Student: The target is the cobalamin-binding C-terminal subunit of a bacterial methylmalonyl-CoA mutase: MVMKSSRRIPRVLIAKIGLDGHNRGAQVVAYGLRDAGMEVIYTGIRQIAAGVAKTAVEEDVDVIGVSSMVGAHLAVLKRLKRELEALHAADIPVMMGGIIPEEDYDELRELGAGAIFPPGSEVKNIVQYILGVTNGIMDSGSSGNLVRQ

The starting design is a 67-residue minibinder: MSAFDRRYDRPYLRLTPDGEPVAVLRADDARLTLDGDEFRAFLAEHPDVLADTESMRAMARDMRELA

The predicted pose of the binder on its target:
């Protein structure tokens, strides 16, 4: 049994929700975040939203990163936010990855996505988002106060 | 009652900048942290966890490659 350090580094949950068996992108993100100095909870593929929310609360994660099958992103985020709310954890930022039509970005943000990372997003940009929301400053109601770039 | 007789939630990997990857198994009153060899042994003893065999075996393979 390993005793955990009390030193604070971001703890990020990375998951792929849905029946798709491909996880290469989530692996690249998880390993890149670890290499950037973060603790990563990596749940693998074929997760369901309830399990992701439970793990996020039990492990006291700072940020949740999820991707889904193409076309499922709105449903996945809606279910995940509902599960987090039931656990009194709706304030945990959620970042969305994967192929997401730009026409859905506004709805994703209204549903509570703190960030959206299309395929090919560099890990350094994901790192910057996580560092921004975990520096002890939580922007109640949205990370959308930032200037979009 | 042994650690292997408990009902555990689905495992996840914990990756830290300063350590080897570990698999974490959780139950109501227990948390079991396994290195790659121990996780592979656990999966062999608990075939009901293997209902998502591809995902679990991929996790065990990832732990070896990252070690």
């Amino acid at each position: 049994m390993v005793m955990k350090s009390s030193r604070r580094i971001p703890r990020v949950l990375i998951a792929k929700i849905g029946l798709d068996g491909h996880n290469r992108g989530a692996q690249v993100v998880a390993y890149g975040l670890r290499d950037a100095g973060m603790e990563v909870i990596y749940t693998g593929i074929r997760q369901i939203a309830a399990g992701v929310a439970k793990t996020a609360v039990e492990e006291d994660v700072d940020v949740i990163g999820v991707s889904s099958m193409v076309g499922a992103h709105l449903a996945v985020l809606k279910r995940l936010k509902r599960e987090l709310e039931a656990l009194h954890a709706a304030d945990i930022p959620v970042m969305m990855g994967g192929i997401i039509p730009e026409e859905d970005y506004d709805e994703l943000r209204e549903l509570g996505a703190g960030a959206i990372f299309p395929p090919g997003s560099e890990v350094k940009n994901i790192v910057q988002y996580i560092l921004g929301v975990t520096n002890g400053i939580m922007d109640s109601g949205s990370s959308g106060n930032l200037v979009r770039q | 009652m042994s650690a292997f007789d408990r009902r555990y939630d689905r495992p996840y990997l914990r990756l830290t900048p300063d350590g080897e990857p570990v698999a974490v198994l959780r139950a109501d009153d227990a948390r079991l942290t396994l290195d790659g060899d121990e996780f592979r042994a656990f999966l062999a003893e608990h075939p009901d966890v293997l209902a998502d065999t591809e995902s679990m075996r991929a996790m065990a393979r990832d732990m070896r490659e990252l070690a």

How does it sit?

Tutor: Nothing here is measured in a lab: the structures and the effect of every change are computed predictions. The binder's first strand pairs with a target strand, Leu13 and Leu15 making backbone hydrogen bonds to the target's Tyr42 and Val40. Binder Tyr12 lies against the target's Ile41, Thr43, Thr55 and Glu59, while binder arginines 14, 26 and 31 meet target glutamates. The binder's second helix reaches the target's Gln27 and Tyr31.

Student: Taking this as the template, our best design so far, what do the binder replacements P11V, S55R, M63L and L66F do?

Tutor: The mutant ranks better and becomes the template. Leu66 packed only against the target's Tyr31, whereas Phe66 also covers Gln27, Ala30 and Tyr42, suggesting that a broad ring fills this patch better. Arg55 hydrogen-bonds to the target backbone at Thr43 and Ile45, which serine barely reached. Val11 and Leu63 add no contacts, though the credit can't be divided.

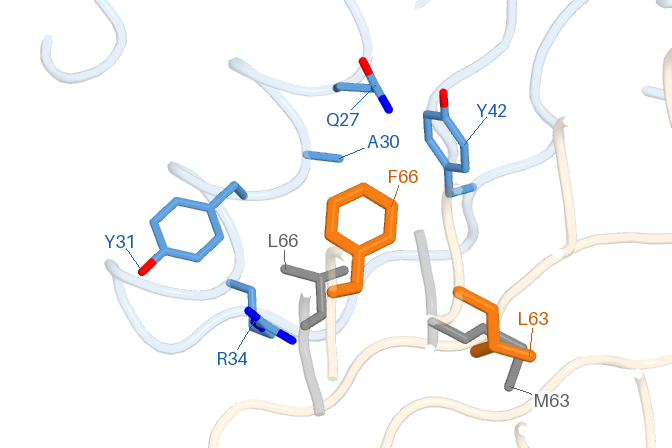
L66F and M63L near target Gln27, Ala30, Tyr31 and Tyr42, with old side chains gray, new ones orange and target residues blue. In every panel, a dashed line is a polar contact in that particular model; the text counts only contacts that most of the models share.

Student: What about Y12I, R14N, T16W and D52E?

Tutor: It ranks far worse. Ile12 lacks tyrosine's hydrogen bond to target Glu59, and short, neutral Asn14 loses the salt bridge to target Glu39. Glu52 trades target Arg46 for Tyr42 and Ile45, while Trp16 gains no new partner.

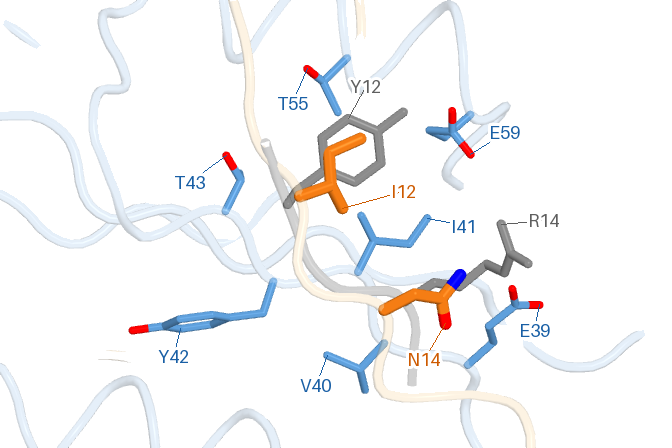
Y12I and R14N beside target Glu39, Ile41, Thr43 and Glu59.

Student: And L15F, R31Q, D52N and D62E?

Tutor: The modelled interaction gets much weaker. Phe15 touches more of the target's helix, but neutral Gln31 and Asn52 give up salt bridges to target Glu59 and Arg46. Glu62 barely reaches target Gln27, where aspartate bonded to Asn23, Gln27 and Tyr42.

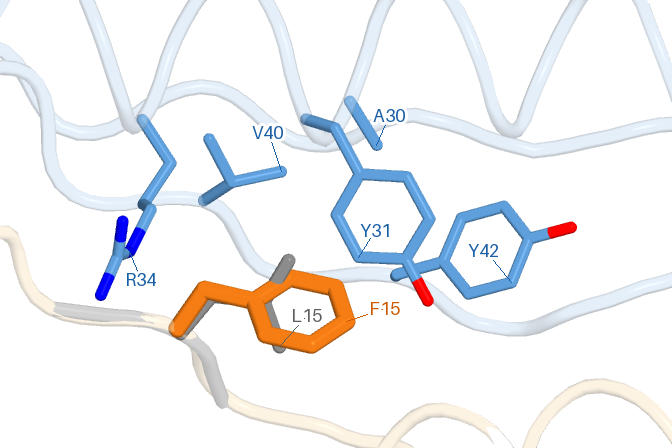
L15F among target Ala30, Tyr31, Arg34, Val40 and Tyr42.

Student: How do R10E, T16E, E54Q and F66Y fare?

Tutor: They are predicted to destabilize the complex. Reversing the charge at binder position 10 removes a salt bridge to target Glu58, and Glu16 puts an acid beside target Glu39. Tyr66 leaves the target's Gln27, Ala30 and Tyr42. Gln54's new hydrogen bond to target Arg46 apparently can't compensate.

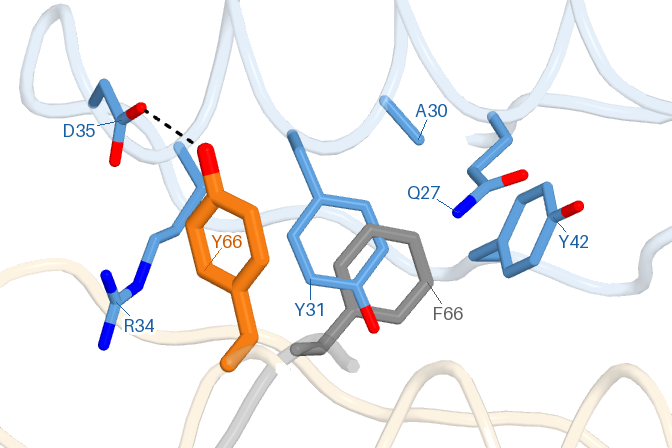
F66Y near target Gln27, Ala30, Tyr31, Arg34 and Tyr42.

Student: Suppose we take Y12F, L13F, R26I and D52V.

Tutor: That mutant is predicted to bind much more weakly, and it shifts position. Phe12 keeps tyrosine's packing but has no hydroxyl for target Glu59. Ile26 and Val52 lose salt bridges to target Glu58 and Arg46. Phe13's added contact with target Ile45 seems a poor exchange.

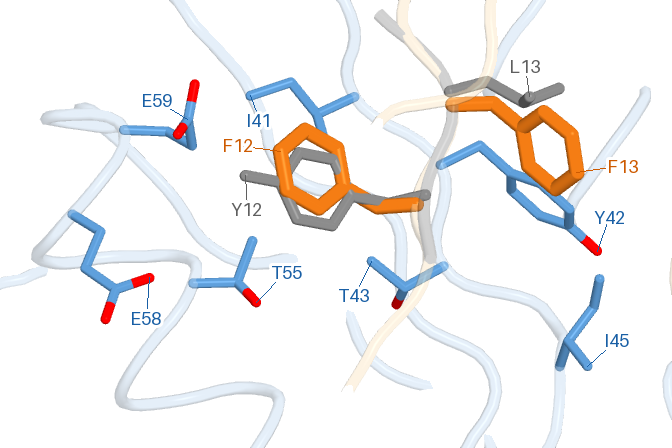
Y12F and L13F beside target Ile41, Tyr42, Ile45 and Glu59.

Student: What happens with R10K, R26L, D52I and E54L?

Tutor: The set is predicted to be severely damaging, leaving no reliable placement to inspect. In the template, both arginines pair with target Glu58 and Asp52 with target Arg46, so lost charge pairing is a plausible cause.

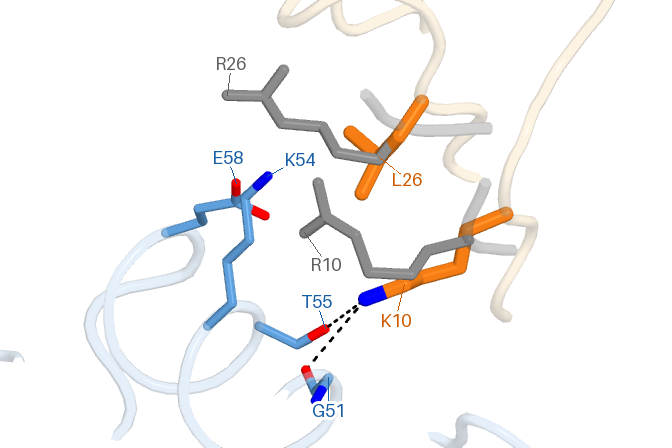
R10K and R26L near target Lys54, Thr55 and Glu58.

Student: And L13I, L15I, R31L and F66M?

Tutor: This ranks far worse, and the binder moves. Both isoleucines keep the strand pairing, but Ile13 stops packing against target Tyr42. Leu31 cannot pair with target Glu59, and flexible Met66 rests only on target Arg34, leaving the patch the ring covered.

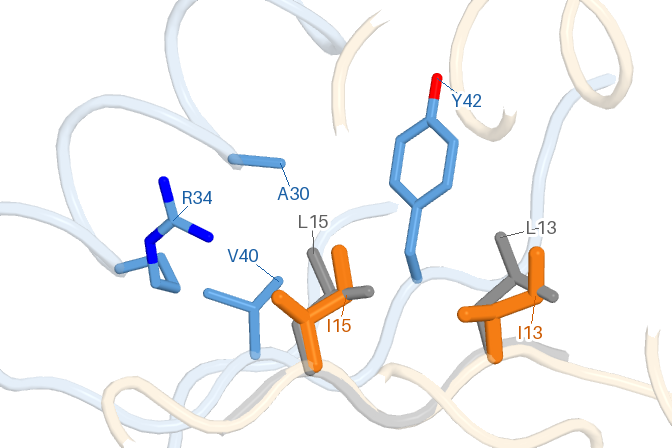
L15I and L13I along target Ala30, Arg34, Val40 and Tyr42.

Student: What follows from R14N, R31K, D52W and D62H?

Tutor: A much weaker modelled interaction, with no dependable arrangement. Asn14 and Trp52 remove charges that paired with target Glu39 and Arg46, and His62 replaces an acid with three hydrogen-bond partners. Any of these could contribute.

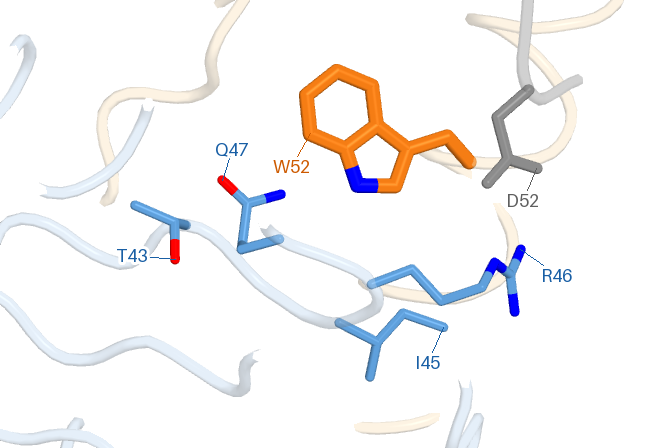
D52W overlaid on the template's pose, near target Ile45, Arg46 and Gln47.

Student: How about R14Y, L15F, D62N and F66W?

Tutor: Weaker binding is predicted. Tyr14 hydrogen-bonds to target Glu39 but offers no opposite charge. Asn62 keeps only target Gln27, and Trp66 only target Tyr31, which Phe15 now also touches. Larger rings don't necessarily fit better.

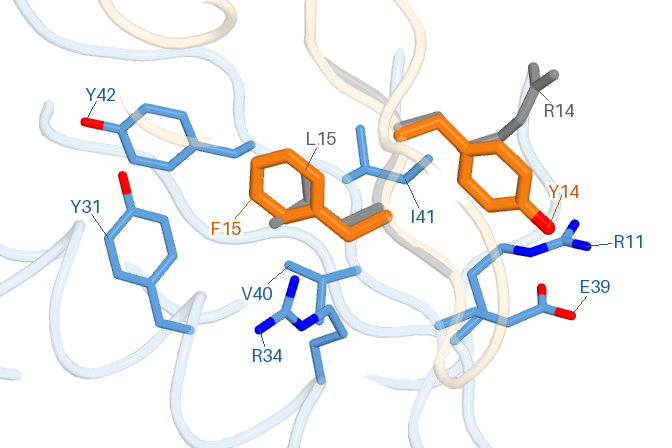
L15F and R14Y beside target Tyr31, Arg34, Glu39 and Val40.

Student: What do Y12I, L15F, D28N and D52S give?

Tutor: They are predicted to destabilize the complex greatly, and the binder's position becomes uncertain. Tyr12's ring and hydroxyl go, as do the binder acids that paired with target Lys54 and Arg46.

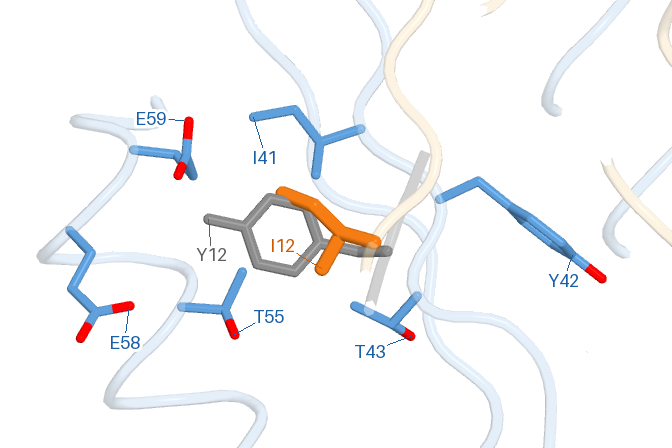
Y12I near target Ile41, Thr43, Thr55 and Glu59.

Student: And V11Q, Y12Q, L13I and F66I?

Tutor: Far worse is how this ranks, with no trustworthy new contacts to read. It removes the binder's rings at 12 and 66, each of which covered four target residues, so lost packing is a reasonable guess.

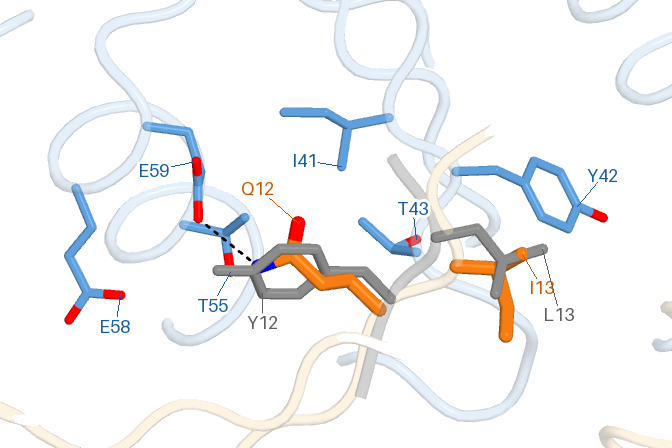
Y12Q and L13I beside target Ile41, Tyr42, Thr43 and Glu59.

Student: What about V11H, Y12N, L13I and D52Y?

Tutor: The prediction is much weaker binding, without a settled pose. Asparagine is probably too small to span the target's Ile41 and Glu59 as Tyr12 does, and Tyr52 has no charge for target Arg46.

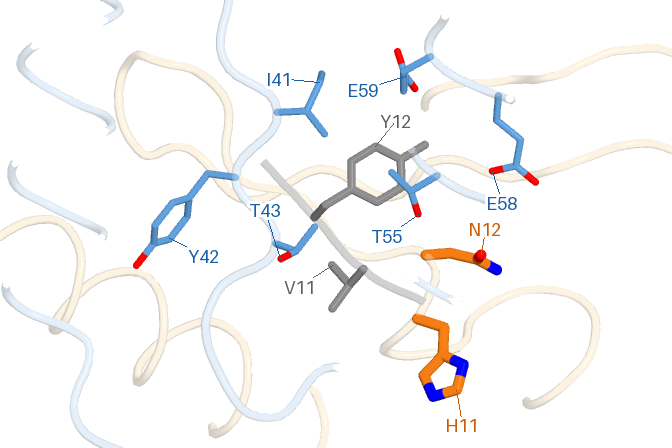
Y12N and V11H overlaid on the template's pose, near target Ile41, Thr43 and Glu59.

Student: How do R10Q, D28E, R55Y and M59N behave?

Tutor: Together they are predicted to be very damaging, and the binder shifts. Gln10 bonds to target Gln47 instead of pairing with Glu58, and Glu28 loses the salt bridge to target Lys54. Tyr55 drops arginine's bonds to the target backbone, while Asn59 finds no lasting partner.

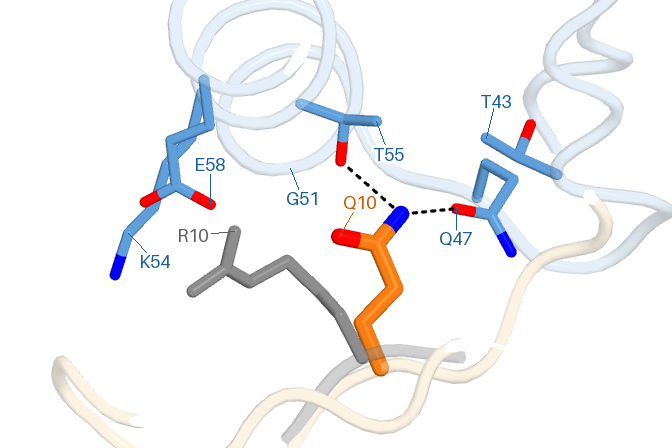
R10Q among target Gln47, Lys54, Thr55 and Glu58.

Student: And L13I, R31Q, D52L and F66L?

Tutor: This mutant ranks worse and sits differently. Ile13 keeps its backbone bond to target Tyr42 but not its packing. Gln31, Leu52 and Leu66 all lose hold of the target, costing two salt bridges and the aromatic contact.

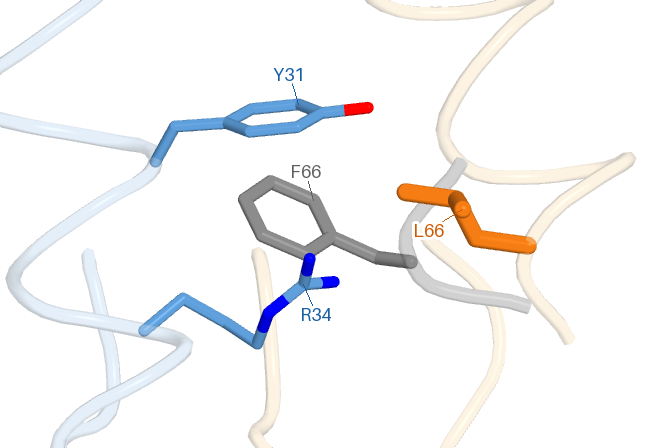
F66L near target Tyr31 and Arg34, with the template overlaid on the mutant's pose.

Student: What do T16S, D37A, P47G and D62E do?

Tutor: They are predicted to stabilize the complex, and all four enter the template. Ser16 hydrogen-bonds to target Glu39, where threonine only packed. Glu62 keeps aspartate's bonds to target Asn23, Gln27 and Tyr42, unlike in the earlier D62E mutant, so its fit seems to depend on context. Ala37 and Gly47 make no steady target contact, and the contacts don't single out a cause.

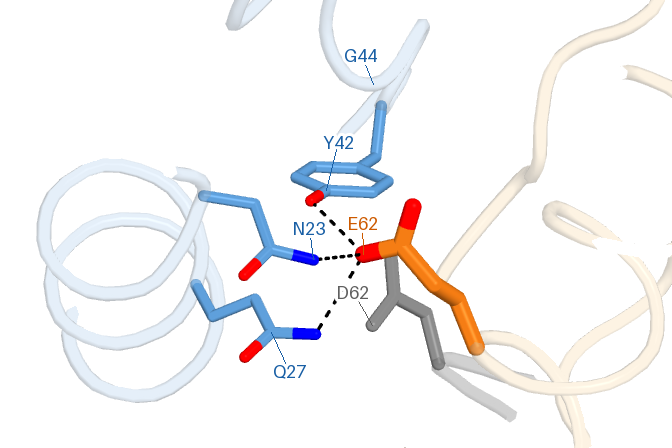
D62E beside target Asn23, Gln27 and Tyr42.

Student: From that template, what about Y12F, R14M, R55K and F66M?

Tutor: The modelled interaction gets far weaker and the pose changes. Phe12 loses the bond to target Glu59, and Met14 keeps target Ile41 but not Glu39. Met66 comes away from the target, as does Lys55, although Arg55 only grazes it in this template.

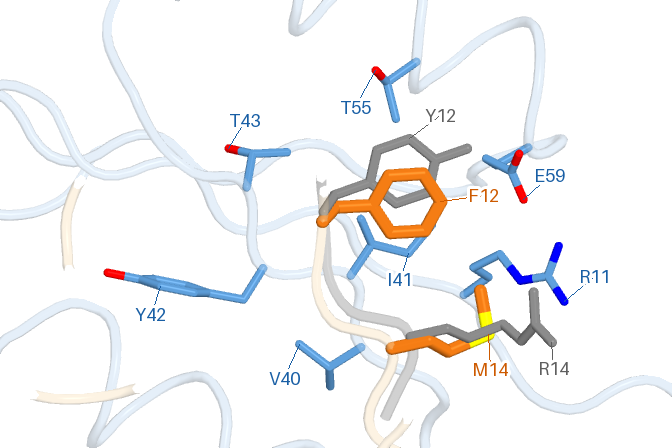
Y12F and R14M near target Ile41, Thr43, Thr55 and Glu59.

Student: And Y12I, L13M, R31Q and E62L?

Tutor: This is predicted to bind more weakly. Met13 preserves leucine's contacts, but Ile12 and Gln31 both lose polar links to target Glu59. Leu62 packs against target Gln27 and Tyr42 without the acid's hydrogen bonds.

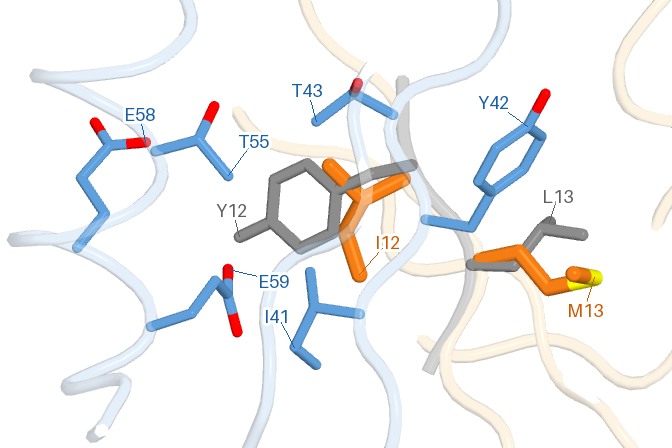
Y12I and L13M beside target Ile41, Tyr42, Thr43 and Glu59.

Student: How about R10Y, R14E, R26H and E62K?

Tutor: It ranks far worse, with no credible placement. Three binder arginines that paired with target Glu39 and Glu58 disappear. Glu14 would probably repel Glu39, and Lys62 cannot accept hydrogen bonds as glutamate does.

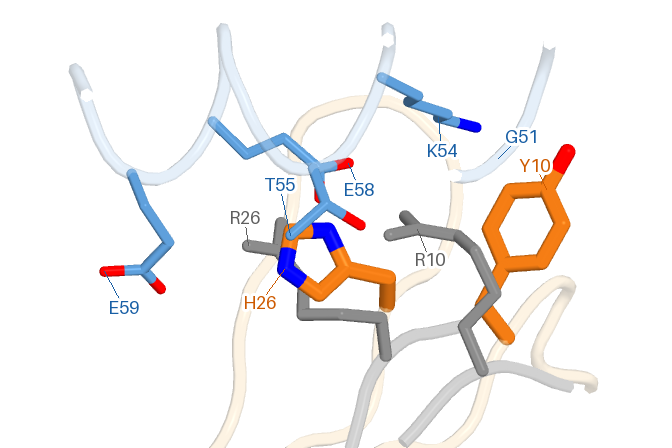
R10Y and R26H overlaid on the template's pose, near target Lys54, Thr55 and Glu58.

Student: Which design is best overall?

Tutor: The one carrying P11V, T16S, D37A, P47G, S55R, D62E, M63L and L66F ranks far better than the start, with a confidently predicted interface: MSAFDRRYDRVYLRLSPDGEPVAVLRADDARLTLDGAEFRAFLAEHGDVLADTERMRAMARELREFA

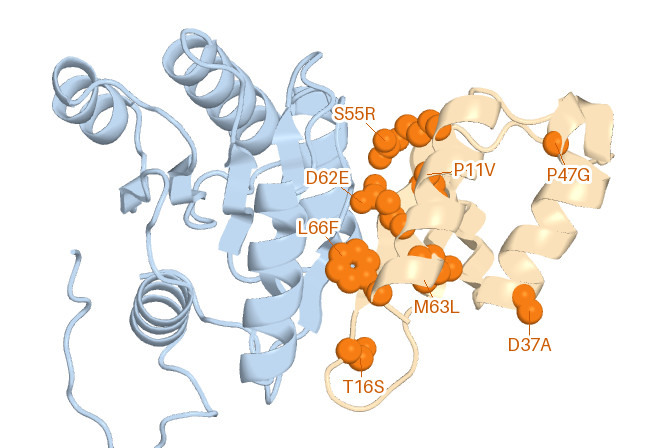
The final complex, with the target pale blue, the binder pale orange and side chains that differ from the start as orange spheres.

Student: So what does this target want from a binder?

Tutor: The predictions favor a strand paired with the target's Val40 and Tyr42 through binder Leu15 and Leu13, with tyrosine at 12 supplying both packing and a hydroxyl for target Glu59. They favor arginines at binder positions 10, 14, 26 and 31, facing target Glu39, Glu58 and Glu59, and a small hydroxyl side chain at 16. On the binder's helix, they favor an acid at 62 for target Asn23, Gln27 and Tyr42, and phenylalanine at 66 across target Ala30 and Tyr31.

Since replacements always come in groups, these preferences are inferences. The predictions argue against neutralizing or reversing those charges, putting isoleucine at 13, or exchanging either ring. Binder Asp52 also looks worth keeping: every mutant replacing it ranks lower, although its salt bridge to target Arg46 isn't among the final contacts.